Engineer: The target is the DOMON domain of Arabidopsis thaliana cytochrome b561 and DOMON domain-containing protein At4g12980: LKAILHYSYDASNTTLAVVFSAPPSKPGGWIAWAINPKSTGMAGSQALVASKDPSTGVASVTTLNIVSYSSLVPSKLSFDVWDVKAEEAANDGGALRIFAKVKVPADLAASGKVNQVWQVG

The starting binder is a nanobody: EVQLVESGGGVVQPGGSLRLSCAASGFIYVPFYQYWYRQAAGIERELIARISGSGRTDYVDSVKGRFTISRDNSENTMYLQMNSLRAEDTGLYYCAKYVVGFNRRYGALIWGQGTLVTVSS

Folding the sequences together gives this model.
């Protein structure tokens, strides 16, 4: 249905706070929000992905470095993130939310430009 | 197409050890949640261990301290180290994974075919 991004950026400490909310494309699906330090696509991005654990029904966030669509490895991101969590909005059609704070990489902070990308599945 | 193949099952005496492996064949999506289940004859398949994308593990009480779930993300393989085996551990052992793919917006729980473990003197 709809994807909503709420964010605030504090230039004094180069911190981006985000809440990304979207319904997965299907039951048991997922949502992803990412920063791409090099381009505007998902390939090359540092991603936060929320999904529900099928065994518990509890939403959580997995972080991964997307080198290409054929090279996907769960890993620590190359930039600092904290206060990462996921929620399920049961009264909003099964929407998921990702909360995070991100230290914007120094080269992106210097350029004044932050590329972000999202996807649902 | 992603398929899971368990290996490492066999016949072992009580008190013995086995290491099960769960390898994916074909192109691999990101495994966000990974599980071992077991099924004794005439009983429903039961979850015995899980590992999340962040590496957090959980076990049912009957295997805590004896079994260890682990993974090798570089080879996209999950393991179950089973120590101090008992006759009651006899059964068919299945791996399962919740996997995510960005290229096709894929998200699904997939299952292996099972590997038999027999603990007998």
């Amino acid at each position: 249905l709809k994807a909503i991004l709420h964010y605030s950026y504090d230039a004094s400490n180069t911190t981006l706070a985000v809440v990304f909310s979207a319904p997965p494309s299907k039951p048991g699906g997922w949502i992803a929000w990412a920063i791409n330090p090099k381009s505007t696509g998902m390939a090359g991005s540092q991603a936060l992905v929320a999904s529900k654990d099928p065994s518990t029904g509890v939403a959580s966030v997995t972080t991964l470095n997307i080198v290409s669509y054929s090279s996907l490895v769960p890993s620590k991101l190359s930039f600092d993130v904290w206060d990462v969590k996921a929620e399920e909005a049961a009264n909003d059609g099964g929407a998921l939310r990702i909360f995070a704070k991100v230290k914007v990489p120094a080269d992106l902070a210097a350029s004044g430009k932050v590329n972000q990308v999202w996807q649902v599945g | 197409e992603v398929q899971l193949v368990e290996s490492g099952g066999g016949v072992v005496q009580p008190g013995g050890s086995l290491r099960l492996s769960c390898a994916a064949s074909g192109f691999i999506y990101v495994p966000f949640y990974q599980y071992w289940y077991r099924q004794a004859a005439g009983i429903e398949r039961e979850l015995i261990a899980r590992i999340s994308g962040s590496g957090r593990t959980d076990y049912v009480d009957s295997v805590k301290g004896r079994f260890t779930i682990s993974r090798d993300n570089s080879e996209n393989t999950m393991y179950l180290q089973m120590n101090s085996l008992r006759a009651e551990d006899t059964g068919l052992y299945y791996c399962a994974k919740y996997v995510v793919g960005f290229n096709r917006r894929y998200g699904a729980l997939i299952w292996g075919q099972g590997t038999l473990v027999t603990v007998s003197s």

Where does it sit?

Analyst: Across target strands bearing Trp30, Val49, Ser51, Asp53 and Gln119, and their neighbouring loops, mainly using CDR1 and CDR3. Numbering is sequential along each chain. All structures and outcomes here are computed rather than measured, and real binding may differ.

Engineer: In CDR3, Gly107 hydrogen-bonds through its backbone to target Lys26. Does G107S make the binder less effective?

Analyst: No, it is predicted to be about equally effective. Serine keeps that bond, which needs no particular side chain. The mutation is not carried forward.

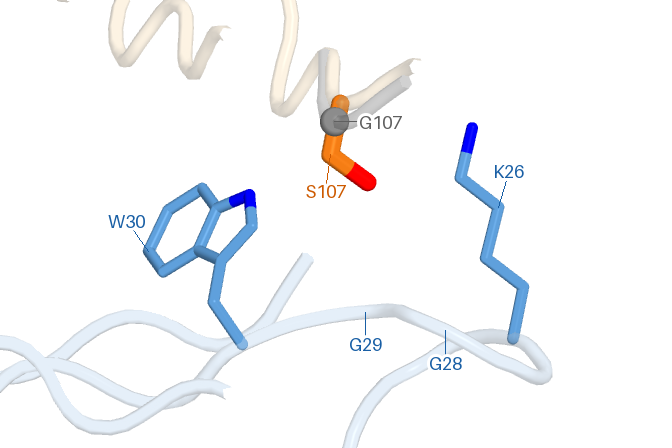
G107S near target Lys26 and Gly28, with the old residue gray, the new orange and the target's blue. In every panel, a dashed line is a polar contact in that particular model; the discussion ignores those that don't recur across predictions.

Engineer: CDR3's Val100 rests against target Trp30. Is V100W likely to gain or lose affinity?

Analyst: Likely to lose a great deal. The mutant has no reliable placement, perhaps because tryptophan is too bulky here.

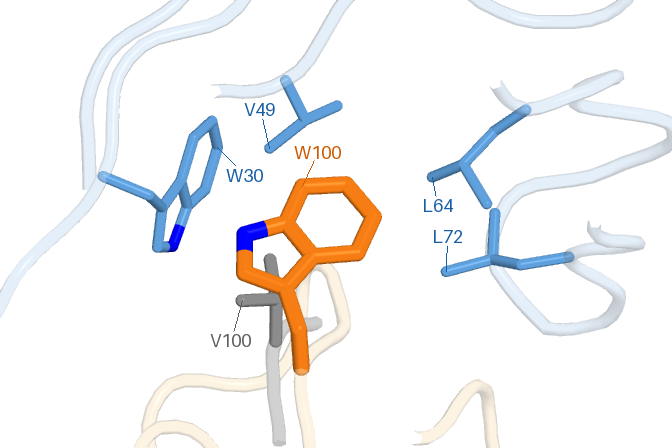
V100W with target Trp30, Val49, Leu64 and Leu72.

Engineer: Binder Val30 touches target Leu72 and Pro74, Tyr33 hydrogen-bonds to target Ser51 and Ser60, Tyr35 bonds to target Asp53, and Arg105 meets target Gln119. Would dropping V30M/Y33W/Y35L/R105A mean missing a better binder?

Analyst: No, drop it; predicted binding falls sharply, leaving the pose uncertain. Losing both tyrosines' hydrogen bonds could contribute, but no mutation is isolated.

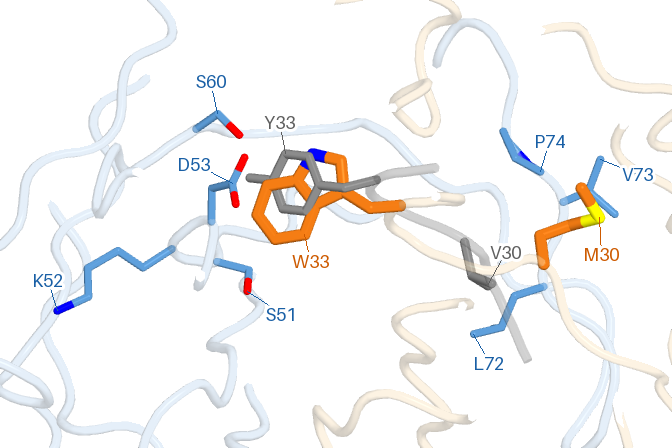
Y33W and V30M with target Ser51, Ser60, Leu72 and Pro74.

Engineer: V30Y/P31M/V100M/R105F changes the binder's contacts with target Leu72, Trp30 and Gln119, plus CDR1's Pro31, which grazes target Pro74. Is it less effective?

Analyst: Yes, far less, by prediction. No convincing complex emerges. Larger replacements for both valines may crowd the interface, though either other mutation could be responsible.

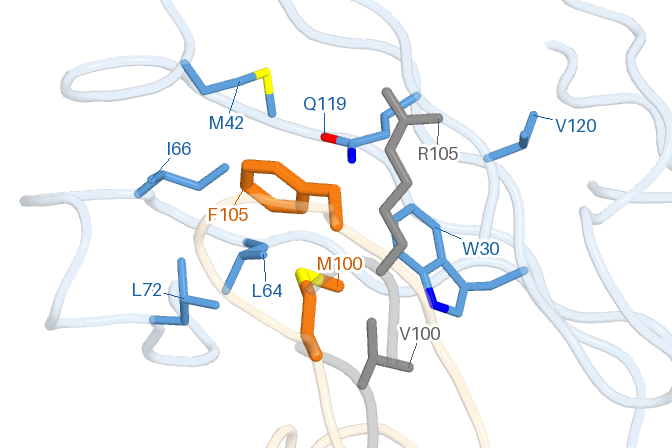
R105F and V100M with target Trp30, Leu64 and Gln119.

Engineer: Assess R105P alone, at CDR3's contact with target Gln119. Gain or loss?

Analyst: A large loss of affinity is likely, with no dependable pose. Proline removes the long side chain and restricts the backbone, so it may distort the loop.

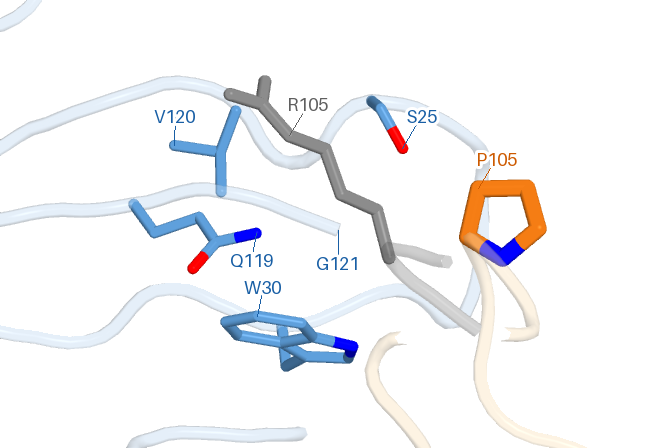
R105P with target Trp30, Gln119 and Val120.

Engineer: CDR3's Asn103 lies against target Tyr69. I'm tempted to drop N103M. Would I miss a better binder?

Analyst: Yes, keep it; it is predicted to bind slightly better and becomes the best design so far. Methionine touches the same tyrosine, and its nonpolar chain may suit the ring better than an amide does.

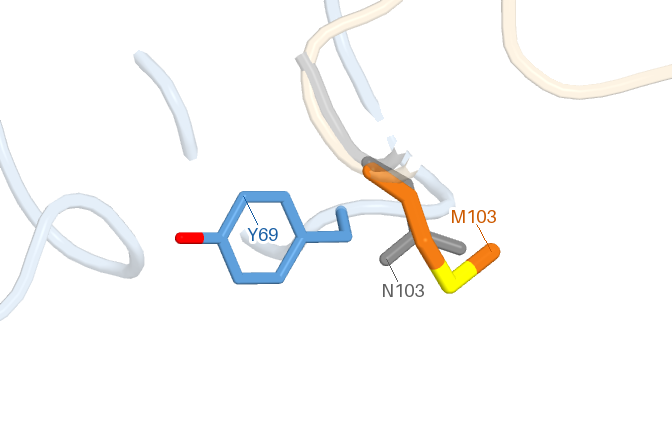
N103M with target Tyr69.

Engineer: Besides bonding to target Ser51 and Ser60, CDR1's Tyr33 lies along target Lys52, Asp53 and Pro54. Does adding Y33R weaken the binder?

Analyst: Yes, severely in the prediction, which finds no settled pose. Arginine probably cannot reproduce the fit of a flat ring tipped with a hydroxyl, even with an aspartate nearby.

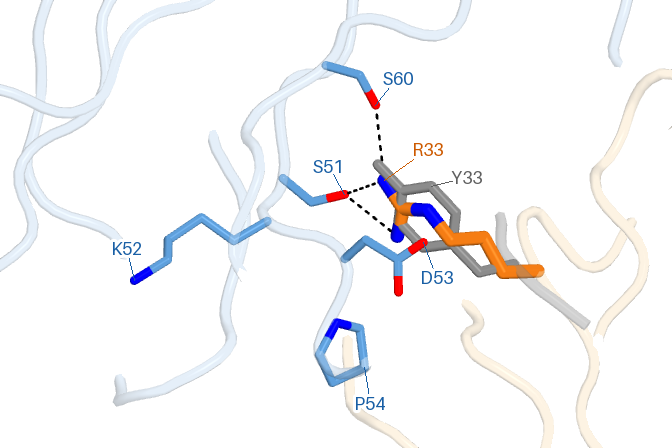
Y33R with target Ser51, Asp53 and Ser60.

Engineer: CDR2's Arg50 hydrogen-bonds to target Ser55. Should R50L gain or lose affinity?

Analyst: It is expected to lose heavily, and its placement is unreliable. Leucine may be a poor partner for the polar patch around target Asp53 and Ser55.

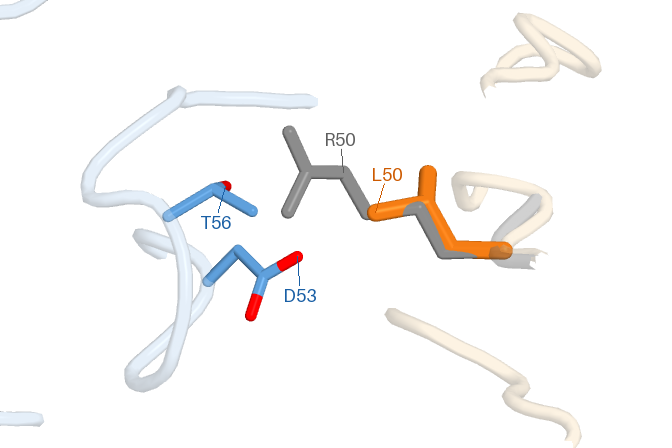
R50L with target Asp53 and Thr56, the old binder overlaid on the new pose.

Engineer: Binder Gln34 has no steady contact, Val100 and Arg105 meet target Trp30 and Gln119, and Gly107 now only brushes target Lys26 and Trp30. Would skipping Q34M/V100I/R105K/G107S cost me a better binder?

Analyst: No, skip it; predicted binding declines. Ile100 and Lys105 keep their partners, and Ser107 bonds to target Lys26 and Gly28. Binder Arg50 trades its hydrogen bond for a salt bridge to target Asp53, while Tyr33 loses a bond to target Ser51. These mixed changes don't clearly explain the decline.

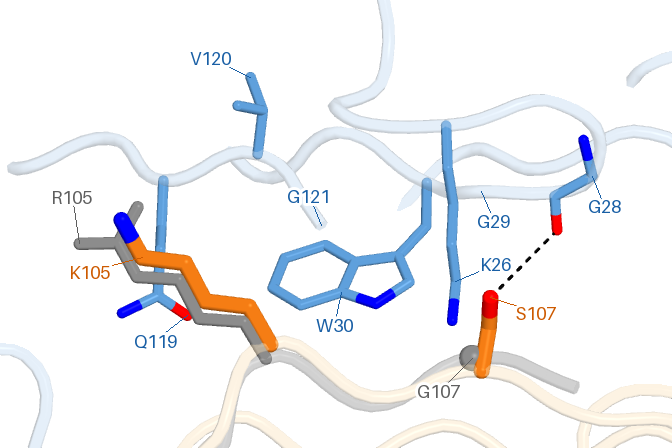
R105K and G107S with target Lys26, Gly28 and Gln119.

Engineer: CDR3's Tyr98 bonds to the backbone of target Gly28 and touches target Ser51 and Pro54. Does Y98F make binding less effective?

Analyst: Yes, it is modelled as less effective. Phenylalanine retains only the Pro54 contact of those three, suggesting that the hydroxyl anchors the ring.

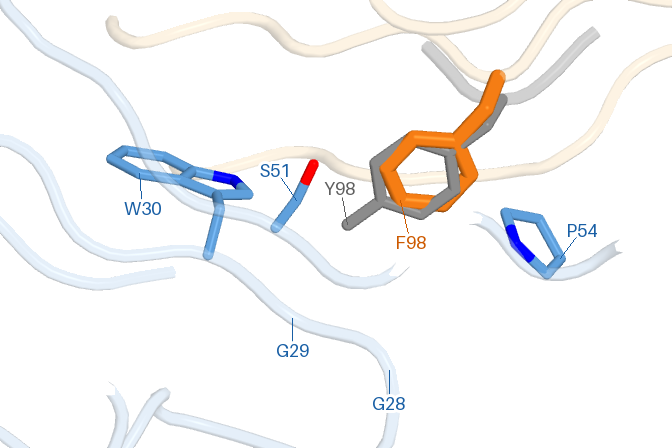
Y98F with target Gly28, Ser51 and Pro54.

Engineer: CDR1's Phe32 covers target Val49, Thr62 and Leu64. Is F32L likely to gain or lose affinity?

Analyst: Likely to gain, and it joins N103M in the best design so far. Leucine still reaches target Val49 and Thr62. Binder Phe27 gains a backbone bond with target Leu72, and framework Asn73 meets target Pro74, although binder Tyr33 and Arg50 each lose a hydrogen bond. The smaller side chain may let the surfaces settle together better.

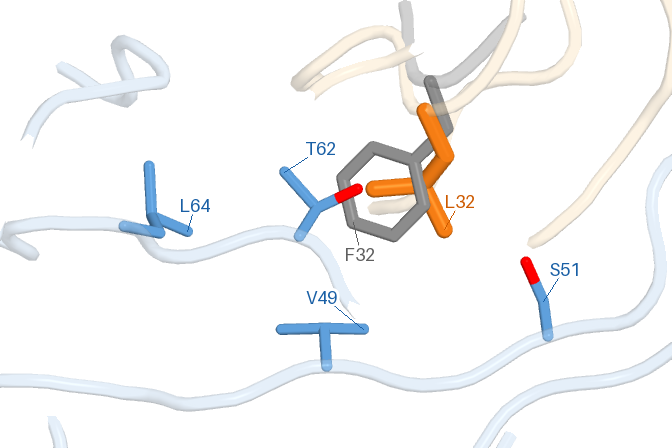
F32L with target Val49, Thr62 and Leu64.

Engineer: Binder Tyr29 skims target Leu72, Arg50 now just skirts the target's Ser55 region, and Tyr33 and Arg105 still meet target Ser51 and Gln119. Would I miss an improvement by dropping Y29L/Y33D/R50L/R105F?

Analyst: No; computed binding is far worse, without a trustworthy pose. R50L is already damaging alone, and aspartate may be repelled by target Asp53, but their shares are unknown.

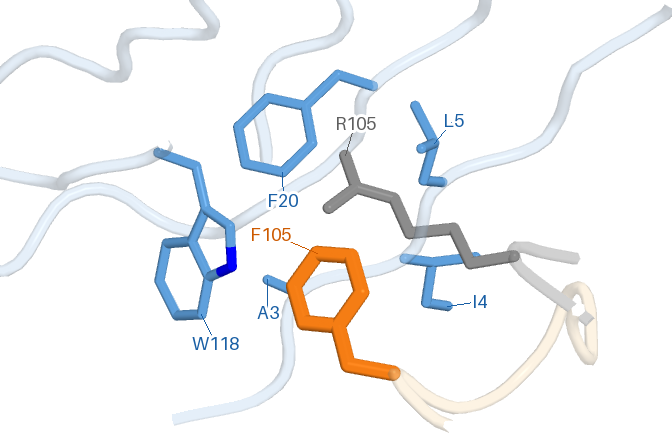
R105F with target Leu5, Phe20 and Trp118, the old binder overlaid on the new pose.

Engineer: Binder Ile28, Val100 and Met103 touch target Ser70, Trp30 and Tyr69 respectively, while binder Val99 has no regular partner. Does I28T/V99L/V100I/M103R weaken binding?

Analyst: No; predicted binding holds about level, so the best design so far stays. Those contacts persist, and Ile100 reaches target Val49 as binder Phe102 leaves it. These positions seem to tolerate some variation, though effects could cancel.

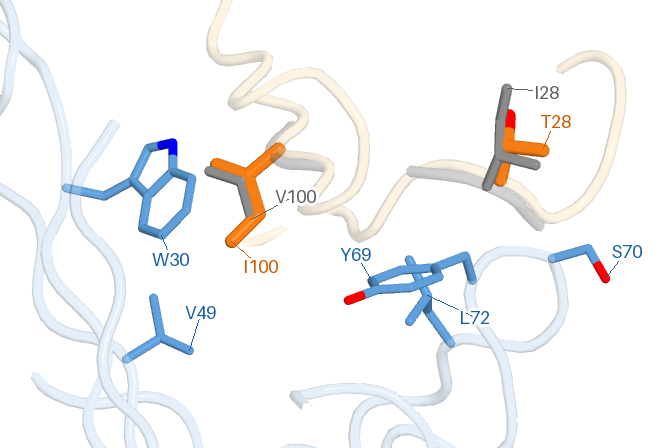
I28T and V100I with target Trp30, Val49 and Ser70.

Engineer: Binder Ile28 meets target Ser70, Gly101 grazes target Trp30 and Leu72, and the backbones of Tyr106 and Gly107 bond to target Trp30 and Lys26. Does I28G/G101S/Y106T/G107S gain or lose affinity?

Analyst: It likely gains, and is carried forward. Gly28 and Ser101 make only glancing contact, Thr106 keeps the backbone bond, and Ser107 bonds to the backbone of target Gly28. Binder Tyr33 recovers a bond to target Ser51, while Phe27 loses its bond to target Leu72. The loops may seat better, but no single mutation earns the credit.

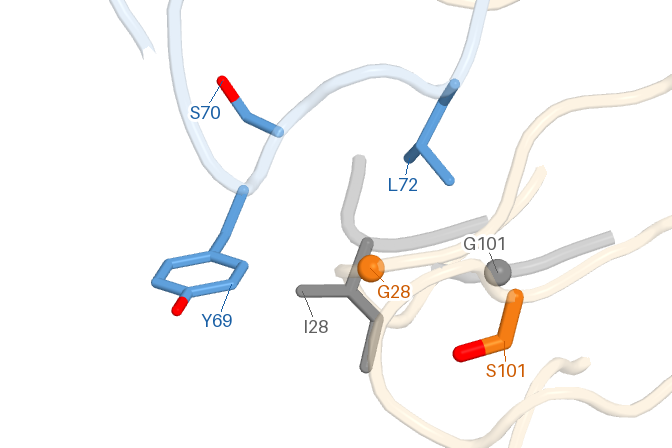
I28G and G101S with target Tyr69, Ser70 and Leu72.

Engineer: Which design ranks highest?

Analyst: The one carrying I28G/F32L/G101S/N103M/Y106T/G107S: EVQLVESGGGVVQPGGSLRLSCAASGFGYVPLYQYWYRQAAGIERELIARISGSGRTDYVDSVKGRFTISRDNSENTMYLQMNSLRAEDTGLYYCAKYVVSFMRRTSALIWGQGTLVTVSS

It is predicted to bind far better than the start, with moderate confidence in the interface.

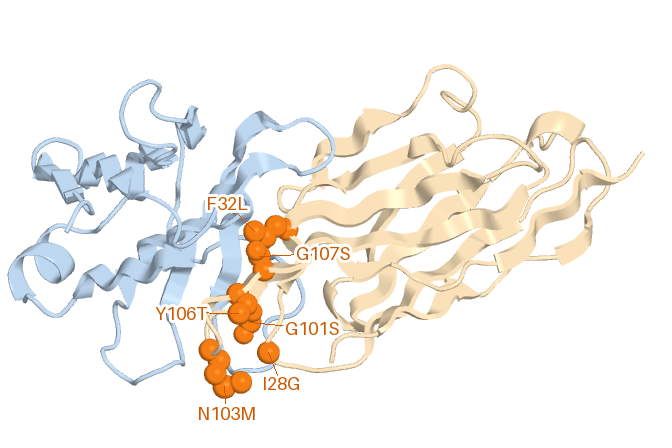
The final complex, target pale blue and binder pale orange, with side chains that differ from the start as orange spheres.

Engineer: What does this target want from a binder?

Analyst: The predictions favor tyrosines at binder positions 33 and 98, bonding to target Ser51, Ser60 and Gly28, and Arg50 facing target Asp53. Binder Tyr35 also bonds to that aspartate, and Phe102 fills the hydrophobic patch around target Trp30, though neither is varied alone. Leucine is favored at binder position 32, valine or perhaps isoleucine at 100, and, slightly, methionine at 103, with Arg105 retained against target Gln119. The predictions argue against tryptophan at 100, proline at 105, charge at 33, leucine at 50 and removing the hydroxyl at 98.